Engineer: The target is a probable 2-phosphosulfolactate phosphatase from Synechococcus sp., or possibly one domain of it: MQVSYFHVAADVPDAIGSVEGPDAAVVIDVLRATTTIAWALHNGAEAVQAFADLDELRLQSRNWPEQTRLLLGERGGRMLEGFDLGNSPVAVIPEVVQGKRLFMSTTNGTRALQRVRDVSVVMTVALPNRQAVAQRLLRDQPERVWMVGSGWEGTYSLEDSLAAGALADALVAAGAQVANDELQAALALWAQWKHDPEACLRVASHGQRLTRLGNHDADFSCCAGLDQLSVVPTQTEPGVLRAIRV

The starting design is a 65-residue minibinder: RSPFTAEEIEEVRAFLQKFKDNKALADNKDFLRALYLYFKKKFGLPASAFVEAYMEQLREIHLAV

Backbone model:
Amino acid sequence: MQVSYFHVAADVPDAIGSVEGPDAAVVIDVLRATTTIAWALHNGAEAVQAFADLDELRLQSRNWPEQTRLLLGERGGRMLEGFDLGNSPVAVIPEVVQGKRLFMSTTNGTRALQRVRDVSVVMTVALPNRQAVAQRLLRDQPERVWMVGSGWEGTYSLEDSLAAGALADALVAAGAQVANDELQAALALWAQWKHDPEACLRVASHGQRLTRLGNHDADFSCCAGLDQLSVVPTQTEPGVLRAIRV
Amino acid sequence: RSPFTAEEIEEVRAFLQKFKDNKALADNKDFLRALYLYFKKKFGLPASAFVEAYMEQLREIHLAV
Repeated sequence: MQVSYFHVAADVPDAIGSVEGPDAAVVIDVLRATTTIAWALHNGAEAVQAFADLDELRLQSRNWPEQTRLLLGERGGRMLEGFDLGNSPVAVIPEVVQGKRLFMSTTNGTRALQRVRDVSVVMTVALPNRQAVAQRLLRDQPERVWMVGSGWEGTYSLEDSLAAGALADALVAAGAQVANDELQAALALWAQWKHDPEACLRVASHGQRLTRLGNHDADFSCCAGLDQLSVVPTQTEPGVLRAIRV
Repeated sequence: RSPFTAEEIEEVRAFLQKFKDNKALADNKDFLRALYLYFKKKFGLPASAFVEAYMEQLREIHLAV
């Protein structure tokens, strides 16, 4: 198994669907999209769809009666008008999400998911489901795996790179090979922070932004919680993520 | 007078006990919004009346722990 990491969607090579392309892609958005997706599906959401464009989100969601759907989104730390929830993983409790289709506003995570949508297997990872994703990959043994970060402000994300390193650490321990420098750097980052991943999330530029916007102590604890979930969010049709357990 | 019956207040208290060990949740506006949505749907009450009732139950649970 050969594993590569790309910091943002824009860095993903134009090789998808070719012999040089990946057999599996893993999208990462630790603060907070892929953490929230993992918890929502763990807690019984029917599926999650991510959108960058609010008009597209509103248009697509209108095909579901209000009692069967939830709109998740915020801007500047405030829930969007006409939405049901913000983007916090602690809000997607079973009593709220069970059996519902979630329509989630996220720009960076959507760009990454769109970039890899034509890969044969597309999954999402955060710290809570890291081991479950590792176990799925080690069981299925795809030849080439591409990890894709969502980025922060169009470039490098410290927290996404931490999770990429965390996933790679489990894969390399079982014999996977590191295929690019981005992943070598992510492994070193994980080695530095593995005993206190929450501290890494808090010092990240995105984490500092969340701190300035309000009290996010529960979000940081949730996003930093390592290996708590057995769910592997998996694309079952274009743009639709569903729960697959390991 | 409270918009909730004694039975409804006890049901809210019993539900909130599930979260007693994570005190950071009581200060998380997104979690409180999730509680509001669940109990509004369950009891069919106006937002303002429900917010007052469940904030009292959250405080009681913190004191009991």

Where does it sit?

Analyst: On a patch of helices and loops. The target offers nonpolar side chains at M79, L85, V90, A91 and I93, loop backbone from D84 to S88, and acids including E74, E95 and D219. Binder helix 3 runs across the patch, helix 1 meets I93 and E95, and helix 2 and the following loop reach V90 and D217 to D219. Every structure and binding outcome here is computed, not measured.

Engineer: Call the best design so far the baseline. Binder L25 packs against target V90, and binder N28 hydrogen-bonds to target D219. Are L25A and N28K together predicted to help, hinder, or neither?

Analyst: They hinder badly, and the model cannot place the binder reliably. Alanine probably leaves V90 less covered, and lysine, despite a charge that suits D219, may be too long to replace asparagine. Either mutation could be responsible.

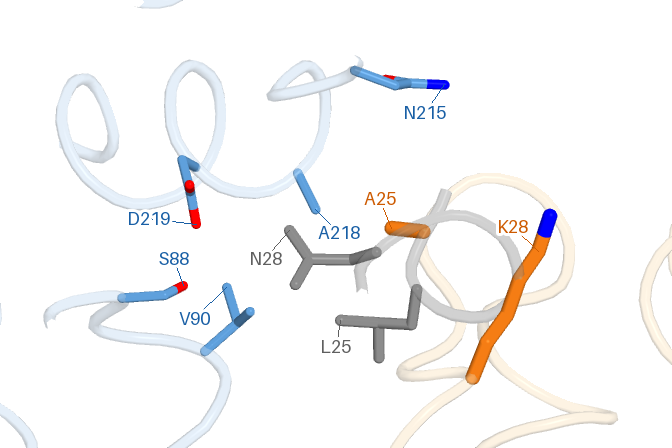
Binder mutations L25A and N28K, overlaid on the baseline pose near target V90 and D219, with old side chains gray, new ones orange and target residues blue. These views use one predicted model apiece and draw its polar contacts as dashes; the description keeps to bonds found in a majority of the models.

Engineer: Binder A24 rests on target D217 and A218, and binder A34 on target A91 and I93. Is the design with A24S and A34K a stronger predicted binder?

Analyst: No, far weaker, with no dependable binding position. A long, charged lysine seems a poor fit where a methyl group meets a nonpolar surface, though serine may contribute too.

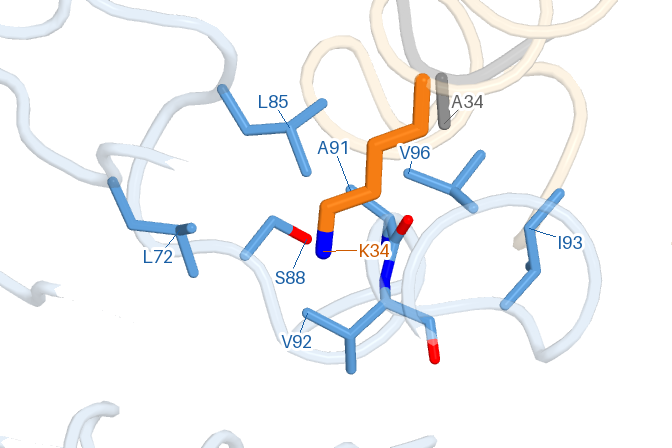
Binder A34K, overlaid on the baseline pose near target L85, A91 and I93.

Engineer: Does N28L alone, changing the binder's hydrogen-bond partner for target D219, reduce the modelled hold?

Analyst: Yes, greatly, and the binder's placement becomes uncertain. Leucine is close to asparagine in size but its side chain cannot hydrogen-bond, which suggests that polarity matters here.

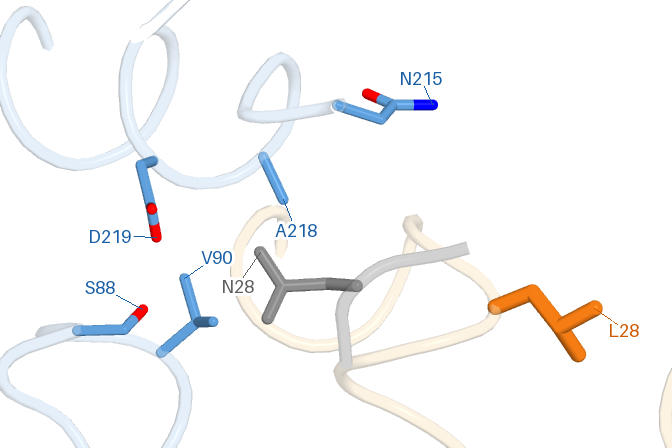
Binder N28L, overlaid on the baseline pose near target S88, V90 and D219.

Engineer: With A34F, at the binder's contact with target A91 and I93, is the design expected to be less sticky?

Analyst: Yes, much less, and no convincing complex emerges. Phenylalanine is nonpolar, so taken with the lysine design, this points to size. Helix 3 probably lies too close to the target for a large side chain.

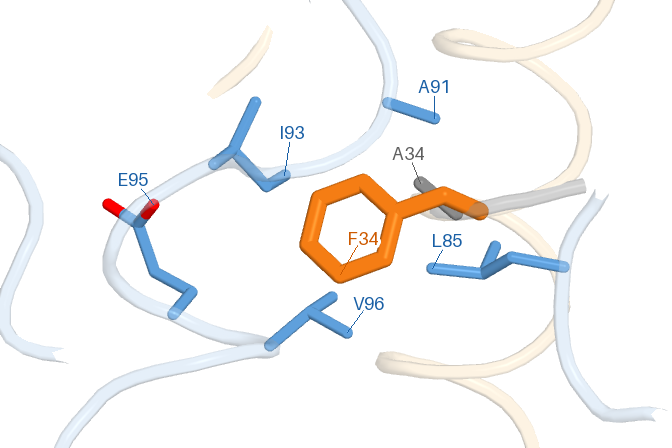
Binder A34F, overlaid on the baseline pose near target A91, I93 and V96.

Engineer: Say we put N28Y into the binder, at that contact with target D219. Gain, loss, or no real change in predicted binding?

Analyst: A large loss, again without a trustworthy pose. Tyrosine can donate a hydrogen bond, but from the far end of a bulky ring. The position seems to need the right reach as well as polarity.

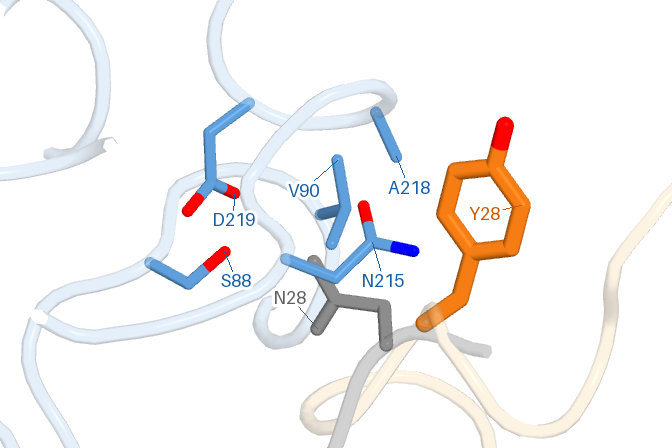
Binder N28Y, overlaid on the baseline pose near target S88, A218 and D219.

Engineer: Binder R1 has no lasting contact with the target. What is the predicted verdict on R1M?

Analyst: Neither help nor hindrance. Methionine makes no lasting contact either, so the starting design remains the baseline.

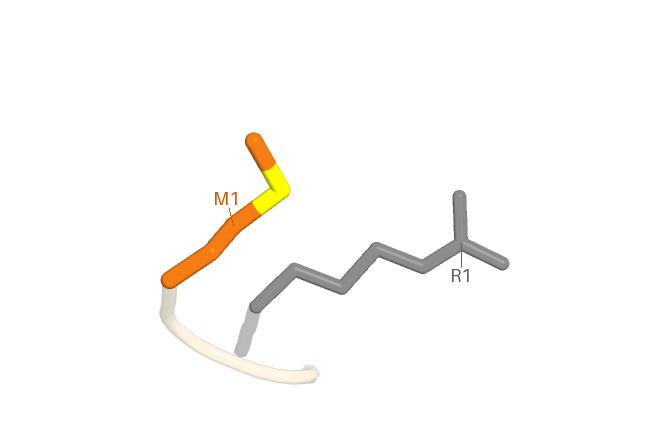
Binder R1M, with the old binder overlaid on the new pose and no target residue close enough to draw.

Engineer: Binder F19 packs against target I93, which binder L35 only grazes. Do F19Y and L35A make a stronger binder in the model?

Analyst: Yes, stronger, and both enter the baseline. Y19 keeps I93 and adds packing and a hydrogen bond with target E95, while A35 has no persistent contact. Binder F15 also reaches I93, but N28 loses its bond to D219, and F31 and R33 lose their packing on V90 and L85. The new hydroxyl is a plausible benefit, although the two mutations cannot be separated.

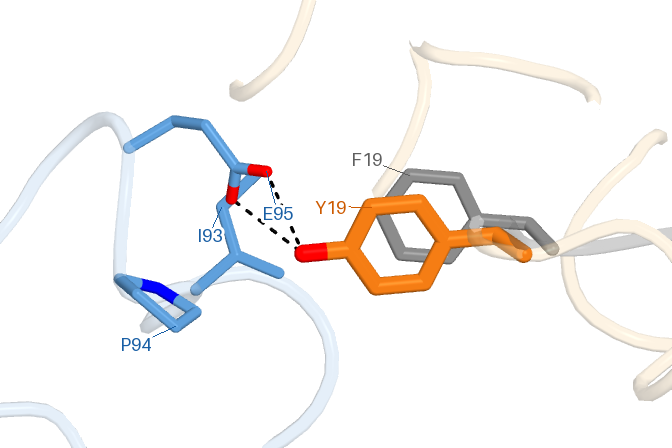
Binder F19Y beside target I93, P94 and E95.

Engineer: Binder F15 now lies against target I93 and E95. Binder D30 touches target S88, near the like charges of E74 and D219. Do F15L and D30G loosen the computed hold?

Analyst: Yes, so the baseline stays. L15 keeps only E95, G30 just brushes L85 and A91, and binder Y19 stops packing on E95. Any relief from charge repulsion may be outweighed by lost packing or by glycine's tendency to destabilize helices.

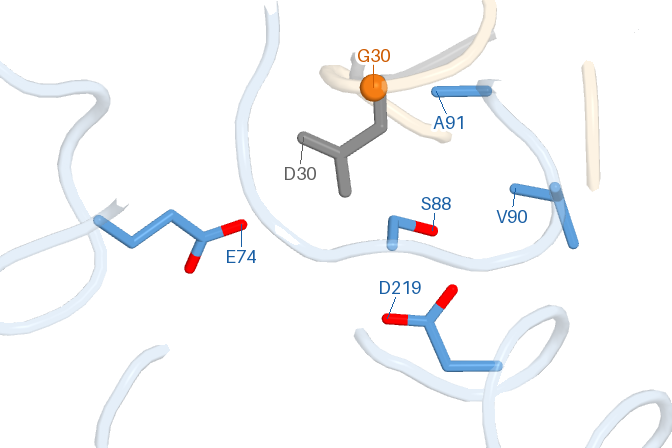
Binder D30G near target E74, S88, A91 and D219.

Engineer: Binder Y38 leans on target E95. Does Y38H make the design less sticky, by prediction?

Analyst: No, about equally sticky, and it is not adopted. Histidine also packs against E95, so a smaller ring seems adequate.

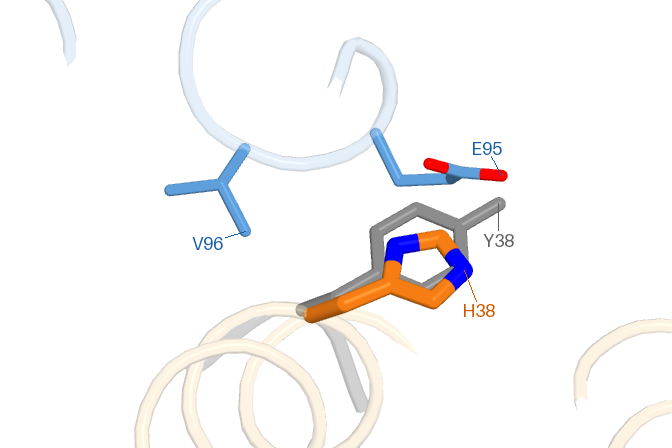
Binder Y38H beside target E95 and V96.

Engineer: Binder V51, in helix 4, makes no sustained target contact. With V51A, is the prediction a gain, a loss, or no real change?

Analyst: A gain, and it joins the baseline. A51 is also away from the interface, but contacts shift elsewhere. Binder D27 meets target N215, N28 packs on V90 and regains its bond to D219, and D30 is no longer close to D219's charge. Y19 gives up both interactions with E95. The mutation may change how the helices settle, though that link is an inference.

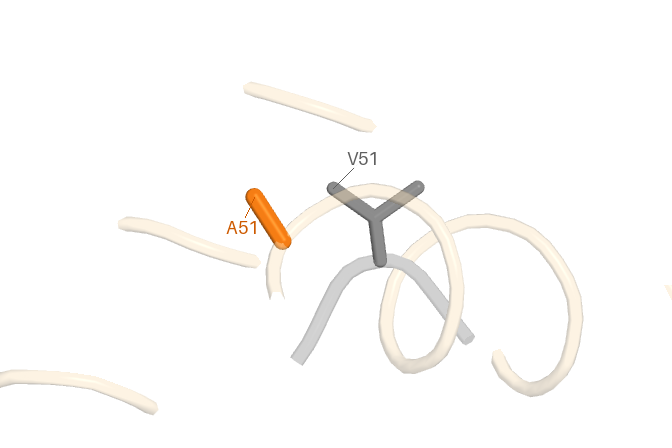
Binder V51A, with the old binder overlaid on the new pose and no target residue within drawing range.

Engineer: Binder Y38 still touches target E95, while binder H62 has no stable contact. Are Y38H and H62L together expected to help or hinder?

Analyst: They help, and both are carried forward. H38 keeps E95, L62 stays off the interface, and binder K41 is no longer near the like charge of target K100. Y38H alone was neutral on the earlier baseline, which hints at H62L or the combination, but the contacts offer little explanation.

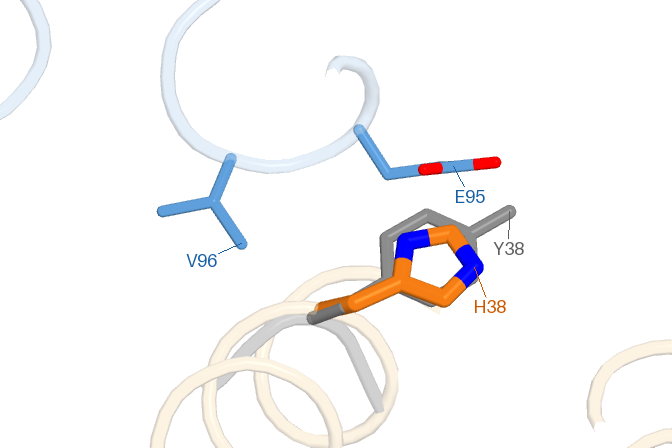
Binder Y38H next to target E95 and V96.

Engineer: Binder N28 now hydrogen-bonds to target S88 and D219 and packs on V90. Binder F31 covers V90 and I93. Is the design with N28T and F31P predicted to bind more strongly?

Analyst: No, far more weakly, and the model finds no reliable placement. Threonine is polar but shorter and branched, so it may miss asparagine's partners. Proline removes the aromatic ring and may distort helix 3. Neither mutation is isolated here.

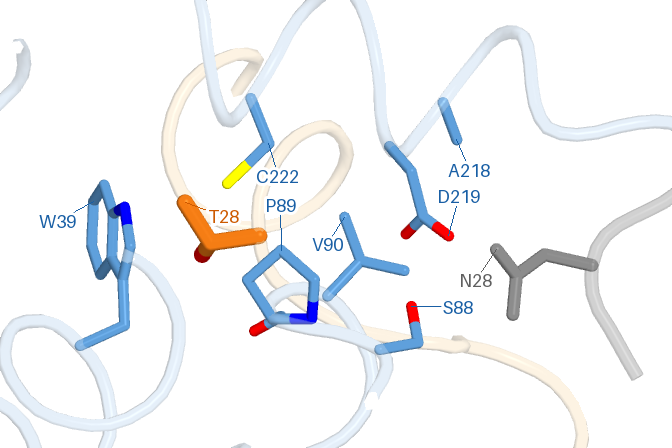
Binder N28T, overlaid on the baseline pose near target S88, V90 and D219.

Engineer: Binder A35 now skims target I93, and binder H38 rests on E95. Does restoring the original residues, with A35L and H38Y, reduce the predicted hold?

Analyst: No, the hold is essentially unaffected, and the baseline keeps A35 and H38. L35 also just skims I93, and Y38 packs on E95. Both positions look tolerant, which suggests that the earlier gains owed more to their companion mutations.

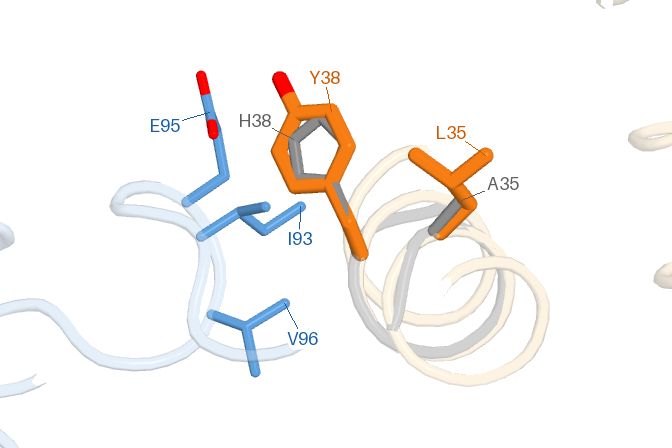
Binder H38Y and A35L near target I93, E95 and V96.

Engineer: In this baseline, binder F15 packs against target E95. With F15W, is the modelled binder less sticky?

Analyst: No, about as sticky, so F15 stays. Tryptophan reaches both I93 and E95 and hydrogen-bonds to E95. The extra contacts bring no clear benefit, perhaps because an exposed glutamate is already well served by water.

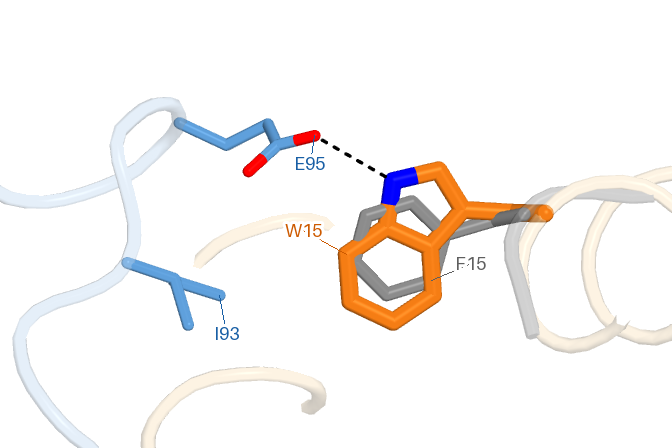
Binder F15W beside target I93 and E95.

Engineer: Binder D27 touches target N215, and binder N28 engages S88, V90 and D219. Say we make D27S and N28Y. Computed gain, loss, or no real change?

Analyst: A large loss. S27 hardly reaches N215. Y28 lies along target N215 to A218, hydrogen-bonding to N215 and the backbone of D217 and A218, but leaves asparagine's partners behind. Binder A24 loses A218, and D30 loses its packing and backbone bond with G86. The ring probably shifts the binder off its seat, consistent with the earlier N28Y result, although D27S may contribute.

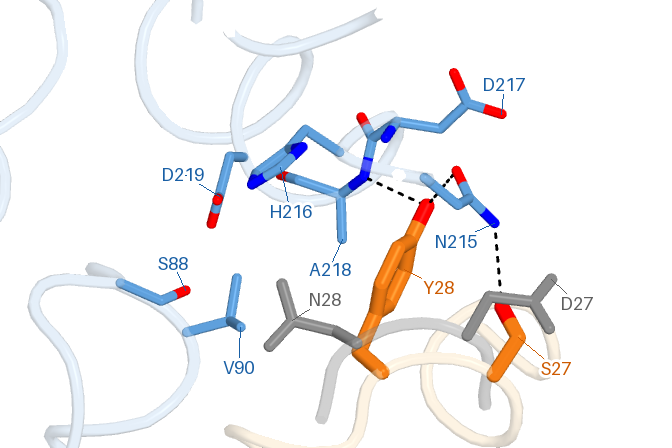
Binder N28Y and D27S near target N215, H216, D217, A218 and D219.

Engineer: Which design is best overall?

Analyst: The one carrying F19Y, L35A, Y38H, V51A and H62L. It is predicted to bind far better than the start, with a confidently modelled interface: RSPFTAEEIEEVRAFLQKYKDNKALADNKDFLRAAYLHFKKKFGLPASAFAEAYMEQLREILLAV

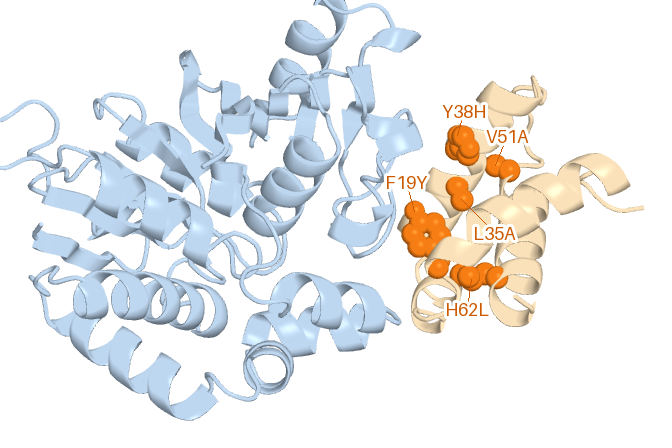
The final complex, with the target pale blue, the binder pale orange and side chains that differ from the start as orange spheres.

Engineer: What does this target want from a binder?

Analyst: The predictions favor asparagine at binder position 28, hydrogen-bonding to target S88 and D219, and a small alanine at 34 against target A91 and I93. Around these, nonpolar binder residues L25 and F31 cover target V90, F31 also meets I93, and R33 and L37 lie on L85. Binder D30 bonds to the target backbone from G86 to S88 despite nearby E74, and R33 to that of D84. Those surrounding positions were changed only in pairs or not at all, so their requirements are less certain.

At target E95, the models pair binder K18 in a salt bridge and accept phenylalanine or tryptophan at 15 and tyrosine or histidine at 38. Helix 4 can affect predicted binding without touching the target, as V51A shows. The predictions argue against replacing N28 or adding bulk at 34, and more tentatively against glycine at 30 or proline at 31.